Student: What is the target?

Tutor: AdaA from Vibrionaceae, a bifunctional transcriptional activator and DNA repair enzyme. The site is largely helical, mixing hydrophobic side chains with polar and charged ones. All structures and binding effects here are computed, not measured.

Student: Here is the target: MDKDSSQTLKRQRVYNVLKDNTARLHNEIWQDNGLGSAVWSNSHGSASYEKPGHHTLSFYLSGGQNTKRCLSGGDMFGGEDKLCLMPTDHRSQWSFADPFSFFHFYFEQKHLQNFAEQVFDKEGRHIELKECTFVDDPFVNQLVRQTMLQLDWESDTDKLMMSHAQQMLLLHLVRRYCQLPLQLPQSQGGLSPQNQRLVMEYIESHLMQSFTLADLATLTQLSEFHFARMFKTSFDCTPHQYVLSRRIARAKDLLQENILPLAEIAMACGFSSQQHLSQQFKQRVGMTPAAFRKAQNRR

And the starting binder, our first baseline: SEEIREEIEEAFREFEEESNRFLLERAKQIFSSGDESDDSSLIKIYLMLAERQKKFLKSIAKELEEEEKS

Predicted structure:
């Protein structure tokens, strides 16, 4: 099942559709974080895309006056310097009759989310890229023609500058071509009471185990960035600080039971060692675990 | 030598991380001021990153020259 689903997604990727068809690849570059760019040409034929699962920016470098998007309400025709934005759920059919070349920039929803949250302080999980067909954008024109195409795409030193140019494209897209649904949750009041309970219960049942901020954010259907902010609003501390306080509280309970050795208490509460427990316990409680156990059992 | 290669590779990794952090911080500064329609500001960030890379590459070349003298 997982293999078949992965195969289907790969075949719907815009890059693979072009490579398996009549388009000619002239240049490509791929970053470790999944950003990609390519230069293609085509001449006569057709192409279609069906929910590719990633975003694509397409910028026409030359020709394209007889390249069209086929629409029931009337075909649209391309041309040099035209921009198309094709979101993850994009569906389109294209036909072309004359030689043309185009630049593609491939990116994912997570890339848009990161910039919306970190630069624009907006909730990013529901951000939507607008679909655009054959529009004009002087900034994209300038960035692609005057910087990205002038870089050596095979050079390791230019790979970083290409990454920076790709990030400039992302910032521009978030600012100019993204929108939020009208019914977004407001972040002013922190986590809802239900989400607070879900997070507290998850942390309590997983104290012994390793888990990530991403695991907690998933419970609340928030990005990690917004989860951390809303958590601090609700709990007056970071998620890390909260987890540590709960581990210490559990250690106190186990010390009062006076059954387990300190090393076993450390492991049961998710500390990396008895030394780690003792350091954190003394810092927060004011005495070592051994001293605490002794004081509790004198009664 | 292999010690120099490892040192240079670490320096490149550190420079890449710093450059990405610089980009993010500059973008926050520019767009937090409320001037969201100034496309020239994005070009300025890119040009600053290019200048930073030039300086970095010069410093690497200088380190290589000093190693050859030792």
């Amino acid at each position: 099942m997982d293999k078949d689903s992965s195969q289907t997604l790969k075949r719907q990727r815009v890059y693979n559709v072009l490579k398996d068809n009549t388009a000619r690849l002239h240049n490509e570059i791929w970053q470790d974080n999944g950003l990609g760019s390519a230069v293609w040409s085509n001449s006569h034929g057709s192409a279609s895309y069906e929910k590719p699962g990633h975003h694509t920016l397409s910028f026409y470098l030359s020709g394209g006056q007889n390249t069209k998007r086929c629409l029931s309400g009337g075909d649209m025709f391309g041309g040099e310097d035209k921009l198309c934005l094709m979101p993850t759920d994009h569906r389109s059919q294209w036909s072309f009759a004359d030689p043309f070349s185009f630049f593609h920039f491939y990116f994912e929803q997570k890339h848009l989310q990161n910039f919306a949250e970190q630069v624009f302080d907006k909730e990013g999980r529901h951000i939507e890229l607008k679909e655009c067909t054959f529009v004009d954008d002087p900034f994209v024109n300038q960035l692609v023609r005057q910087t990205m195409l002038q870089l050596d795409w095979e050079s390791d030193t230019d790979k970083l500058m290409m990454s920076h140019a790709q990030q400039m494209l992302l910032l521009h897209l978030v600012r100019r071509y993204c929108q939020l649904p009208l019914q977004l949750p407001q972040s002013q009041g922190g986590l809802s009471p239900q989400n607070q309970r879900l997070v507290m219960e998850y942390i309590e049942s997983h104290l012994m185990q390793s888990f990530t901020l991403a695991d907690l954010a998933t419970l609340t259907q928030l990005s990690e960035f917004h989860f951390a902010r809303m958590f601090k609003t609700s709990f007056d501390c970071t998620p890390h600080q909260y987890v540590l306080s709960r581990r210490i509280a559990r250690a106190k309970d186990l010390l009062q039971e006076n059954i387990l050795p300190l090393a076993e208490i450390a492991m049961a509460c998710g500390f990396s060692s008895q030394q780690h427990l003792s350091q954190q316990f003394k810092q927060r409680v004011g005495m070592t675990p051994a001293a605490f156990r002794k004081a509790q059992n004198r009664r | 030598s292999e010690e120099i290669r490892e040192e240079i590779e670490e320096a490149f990794r550190e420079f890449e991380e710093e450059s990405n952090r610089f980009l993010l911080e500059r973008a926050k500064q520019i767009f937090s001021s409320g001037d969201e329609s100034d496309d020239s500001s994005l070009i300025k960030i890119y040009l600053m990153l290019a200048e930073r890379q030039k300086k970095f590459l010069k410093s690497i070349a200088k380190e290589l020259e000093e190693e050859e003298k030792s």

The binder has two helices and 70 residues, so numbers above 100 belong to the target. What would you expect from swapping Phe12 to Tyr, Leu23 to Glu, Lys28 to Gln and Leu49 to Ser? Leu23 sits against His164, Gln167 and Met168, and Leu49 against His164. Lys28 grazes Gln118 and Val119; Phe12 has no steady contact.

Tutor: Expect much weaker predicted binding, with no reliable pose. Making two interface leucines polar probably removes important hydrophobic packing.

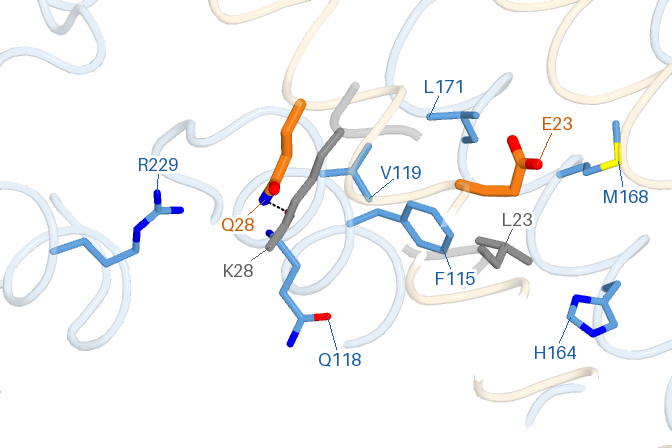
Lys28 to Gln and Leu23 to Glu near target Val119, His164 and Met168, with old side chains gray, new ones orange and target residues blue. Here and below, any dashes link polar atoms that lie close in one sampled model; only those that persist from model to model count as bonds in the text.

Student: Is Phe31 to Trp, Glu36 to Met and Ala50 to Leu a stronger or weaker candidate? Phe31 meets Val119, Phe120 and Arg175, Ala50 meets Met161, and Glu36, in the loop, holds nothing.

Tutor: Far weaker, the prediction says. Trp31 adds Leu171, Met36 reaches Arg175 and Leu50 keeps Met161, so the contacts don't explain the drop.

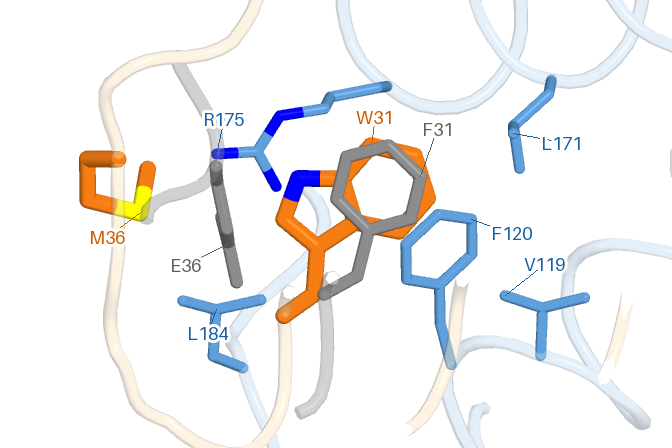
Phe31 to Trp and Glu36 to Met near target Val119, Phe120, Leu171 and Arg175.

Student: How do Glu36 to Asp, Ser37 to Asp, Glu51 to Asp and Gln53 to Ser alter recognition? Only Gln53 touches the target, hydrogen-bonding to Thr157's backbone and lying against Met161.

Tutor: Predicted recognition is about unchanged, so the baseline stays. Ser53 touches Leu160 and Met161 and bonds to His164, perhaps offsetting losses that include binder Asn20's hydrogen bond to Gln167.

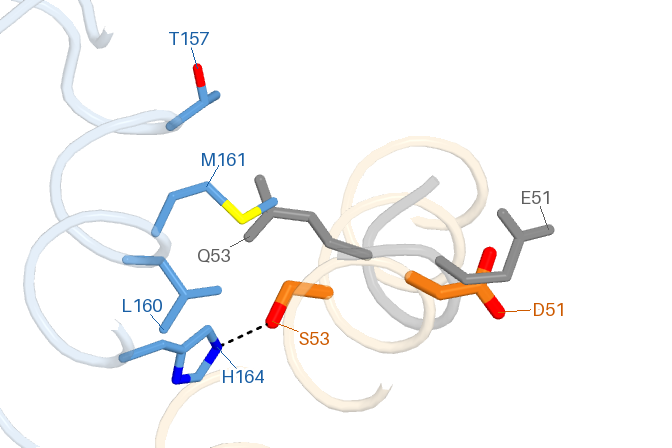
Gln53 to Ser and Glu51 to Asp, with target Thr157, Leu160, Met161 and His164.

Student: Would Asp38 to Val, Ala50 to Tyr and Gln53 to His help engagement? Asp38 only brushes Arg175; the other two contact Met161, and Gln53 has its backbone bond.

Tutor: Yes, they are predicted to help, and this becomes the baseline. Val38 rests against Arg175, Tyr50 against Met161, and His53 keeps the Thr157 bond while adding Leu160. Fuller packing may outweigh binder Asp39's lost salt bridge to Arg176, though no swap earns the credit alone.

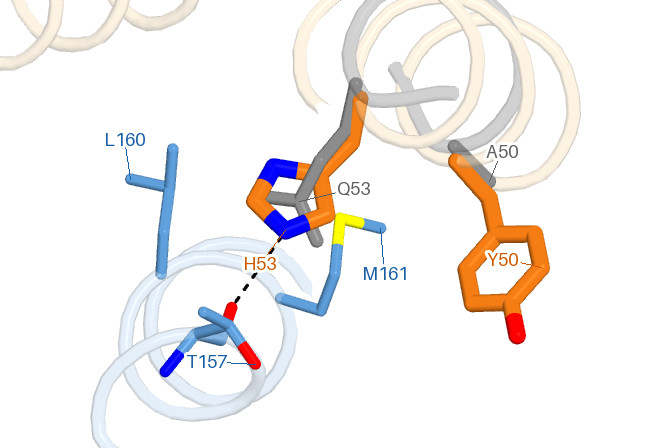
Gln53 to His and Ala50 to Tyr beside target Thr157, Leu160 and Met161.

Student: Would a mutant with Phe15 to His, Phe31 to Ile and Leu47 to Phe beat that baseline? Phe15 touches Leu160, Phe31 now spans Val119, Phe120, Leu171 and Arg175, and Leu47 has no steady partner.

Tutor: Most likely, by prediction, and all three carry forward. Ile31 keeps only Phe120, His15 barely reaches Leu160, and Phe47 skims Gln146 and Thr147. Contacts mostly shrink, leaving the gain unexplained.

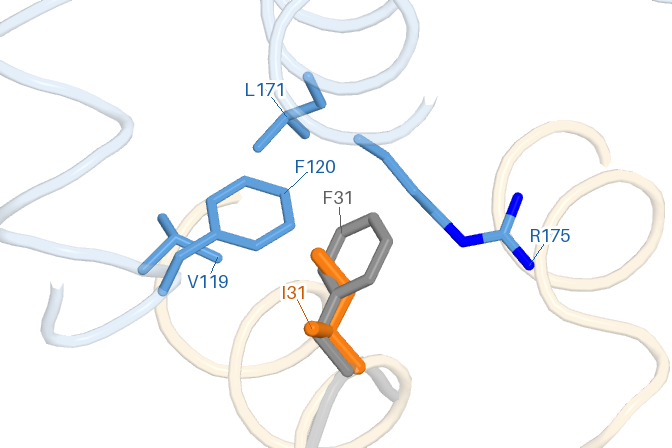
Phe31 to Ile, with target Val119, Phe120, Leu171 and Arg175.

Student: Should I prioritize Asn20 to Ala, Ile43 to Met and His53 to Ser? Asn20 bonds to Gln167, Ile43 contacts Phe139, Gln142 and Leu143, and His53 holds Thr157, Leu160 and Met161.

Tutor: No, predicted binding falls sharply. Met43 keeps its partners, but Ala20 touches nothing and Ser53 retains only Met161. Serine was tolerated earlier, when it bonded to His164; losing both hydrogen bonds without replacement may be the problem.

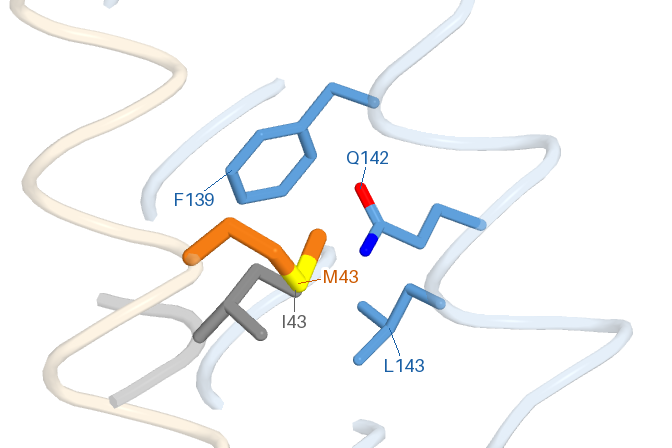
Ile43 to Met against target Phe139, Gln142 and Leu143.

Student: What would you expect from Asn20 to Leu, Leu24 to Tyr and Tyr50 to Leu? These currently contact Gln167, Phe115 and Met161, respectively.

Tutor: Expect far weaker binding, as the prediction finds no convincing pose. Leucine cannot make Asn20's hydrogen bond, and tyrosine may crowd position 24.

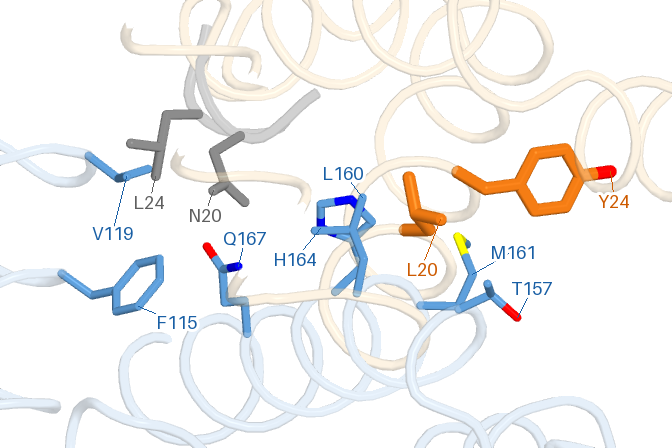
Leu24 to Tyr and Asn20 to Leu, overlaid on the baseline pose near target Phe115 and Gln167.

Student: Is Asn20 to Ser, Leu24 to Pro, Asp39 to Leu and Tyr50 to Gln stronger or weaker? Besides those same three contacts, Asp39 touches Phe139 and forms salt bridges with Arg175 and Arg176.

Tutor: Much weaker, it seems, with no dependable modelled pose. Proline could disrupt the first helix, and leucine cannot pair with the arginines.

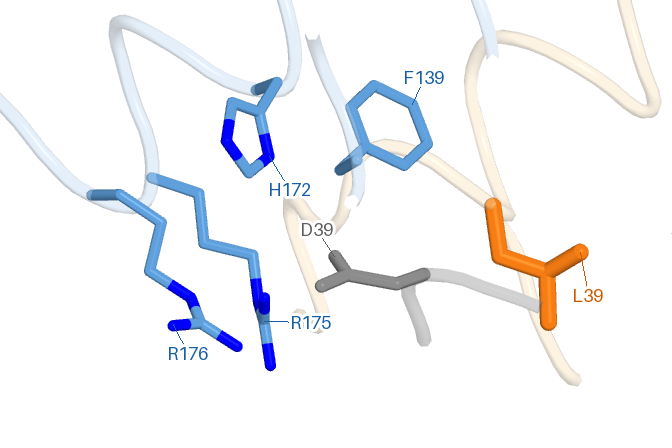
Asp39 to Leu, overlaid on the baseline pose near target Phe139, Arg175 and Arg176.

Student: How do Asn20 to Leu, Leu24 to Trp and Tyr46 to Val alter recognition? The first two meet Gln167 and Phe115, while Tyr46 sits among Thr147, Met161, His164 and Ala165.

Tutor: Predicted recognition worsens greatly, and no trustworthy pose emerges. Valine probably leaves the tyrosine's pocket underfilled, but the other swaps could also be responsible.

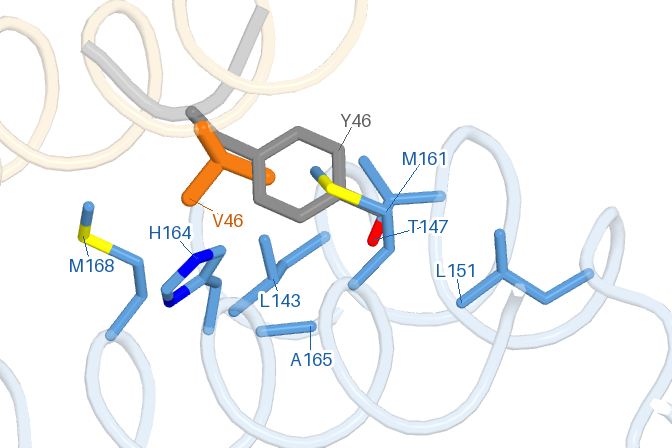
Tyr46 to Val, overlaid on the baseline pose among target Thr147, Met161, His164 and Ala165.

Student: Would Val38 to Pro, Phe47 to Leu and Leu57 to Tyr help? Val38 touches Arg175, Phe47 skims Gln146 and Thr147, and Leu57 meets Thr157.

Tutor: No, they are predicted to hinder engagement. Pro38 and Tyr57 keep their partners, while Leu47 loses its light contact. That loss, or proline's backbone constraint, might contribute.

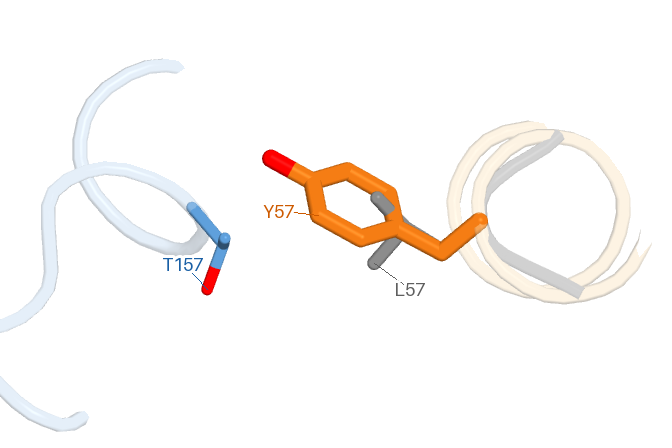
Leu57 to Tyr beside target Thr157, with the old binder overlaid on the new pose.

Student: Would Ile4 to Phe, Glu10 to Arg, Glu36 to Asp and Ile45 to Leu beat the baseline? Only Ile45 contacts the target, at Met168.

Tutor: Most likely, according to the prediction, and this is the new baseline. Leu45 keeps Met168 and the other three remain uninvolved. Binder Ser19 gains a hydrogen bond to His164, and Tyr46 one to Met161's backbone, suggesting the helices seat better.

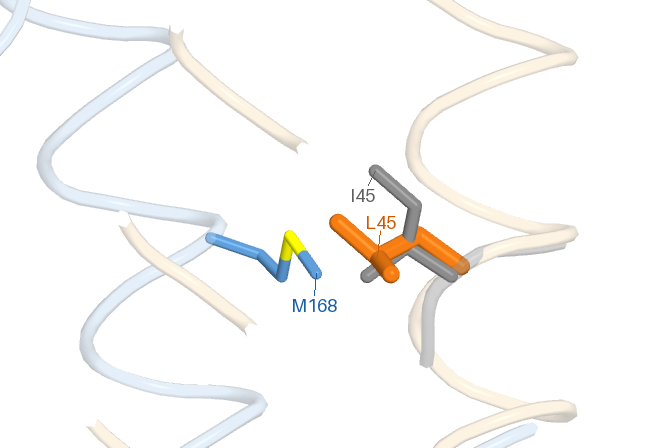
Ile45 to Leu beside target Met168, with the old binder overlaid on the new pose.

Student: Should I prioritize Ile43 to Leu, Tyr46 to Ala and Glu63 to Asp? Ile43 touches Phe139, Gln142 and Leu143, Tyr46 fills its pocket and bonds to Met161, and Glu63 contacts nothing.

Tutor: No, computed binding drops steeply. Leu43 keeps its partners, but Ala46 only grazes Leu143 and Met168. As with valine, losing the ring is the likeliest cause.

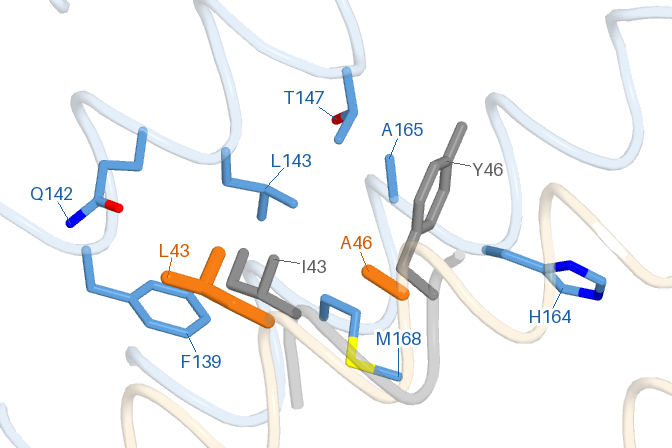
Tyr46 to Ala and Ile43 to Leu near target Phe139, Leu143, Thr147 and His164.

Student: What would you expect from Glu18 to Asp, Arg21 to Ile, Val38 to Arg and Glu66 to Asp? Only Val38 touches the target, at Arg175.

Tutor: Expect weaker predicted binding. Arg38 puts positive charge beside Arg175, plausibly repelling it, and the hydrogen bonds from Ser19 and Tyr46 disappear.

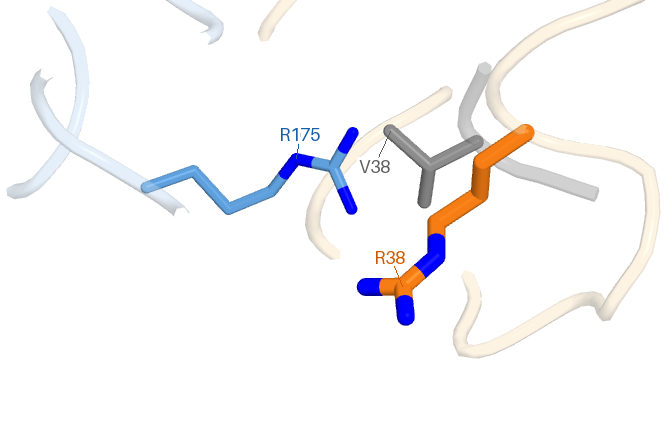
Val38 to Arg next to target Arg175.

Student: Is Ala11 to Lys, Leu24 to Val and Tyr50 to Phe stronger or weaker? Ala11 has no partner, Leu24 meets Phe115, and Tyr50 meets Met161.

Tutor: Neither; it is predicted to be about equivalent, so the baseline holds. Val24 merely brushes Gln118 and Val119, while Phe50 contacts Leu151 and Met161. The hydroxyl at 50 seems dispensable.

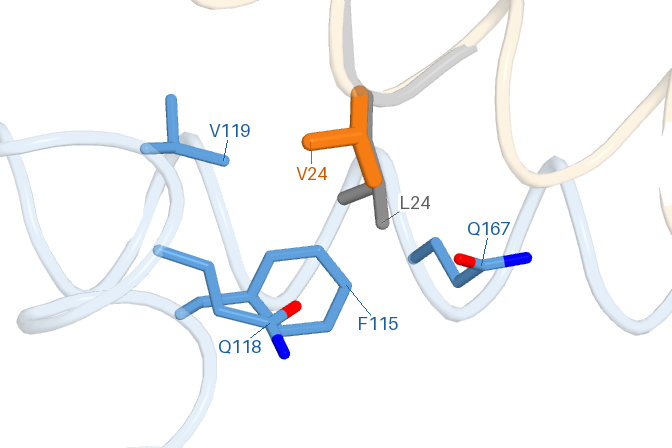
Leu24 to Val near target Phe115, Gln118 and Val119.

Student: How do Arg10 to Tyr, Glu17 to Ser and Val38 to Ile alter recognition? Only Val38 has a partner, Arg175.

Tutor: Predicted recognition is essentially unchanged, and the baseline stays. Ile38 also leans on Arg175, so either branched hydrophobic side chain apparently suits.

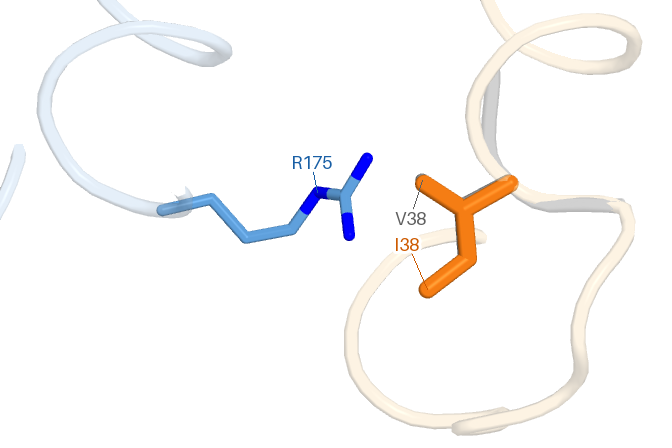
Val38 to Ile against target Arg175.

Student: Which design comes out best?

Tutor: The eleventh mutant, predicted to bind far better than the start, with a confidently modelled interface. It carries Phe4, Arg10, His15, Ile31, Asp36, Val38, Leu45, Phe47, Tyr50 and His53.

Its sequence is: SEEFREEIERAFREHEEESNRFLLERAKQIISSGDDSVDSSLIKLYFMLYERHKKFLKSIAKELEEEEKS

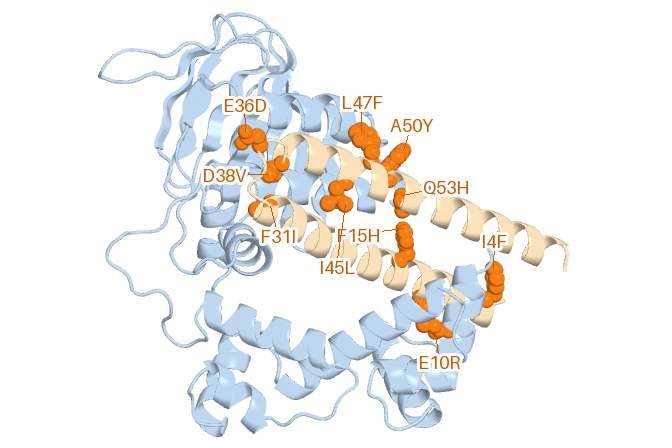
The final complex, with target pale blue, binder pale orange and changed side chains as orange spheres.

Student: So what does this target want?

Tutor: The predictions favor a hydrophobic core: Tyr46 among Thr147, Met161, His164 and Ala165, an aromatic ring at 50 against Met161, and aliphatic side chains at 23, 42, 43, 45 and 49 covering Phe139, His164 and Met168. Around it they favor hydrogen bonds from Ser19, Asn20 and His53, Asp39 facing Arg175 and Arg176, and valine or isoleucine at 38.

They disfavor shrinking Tyr46, replacing Asn20, polar side chains at 23 and 49, bulky rings or proline at 24, and positive charge at 38. Because the swaps come in groups, each of these preferences remains an inference.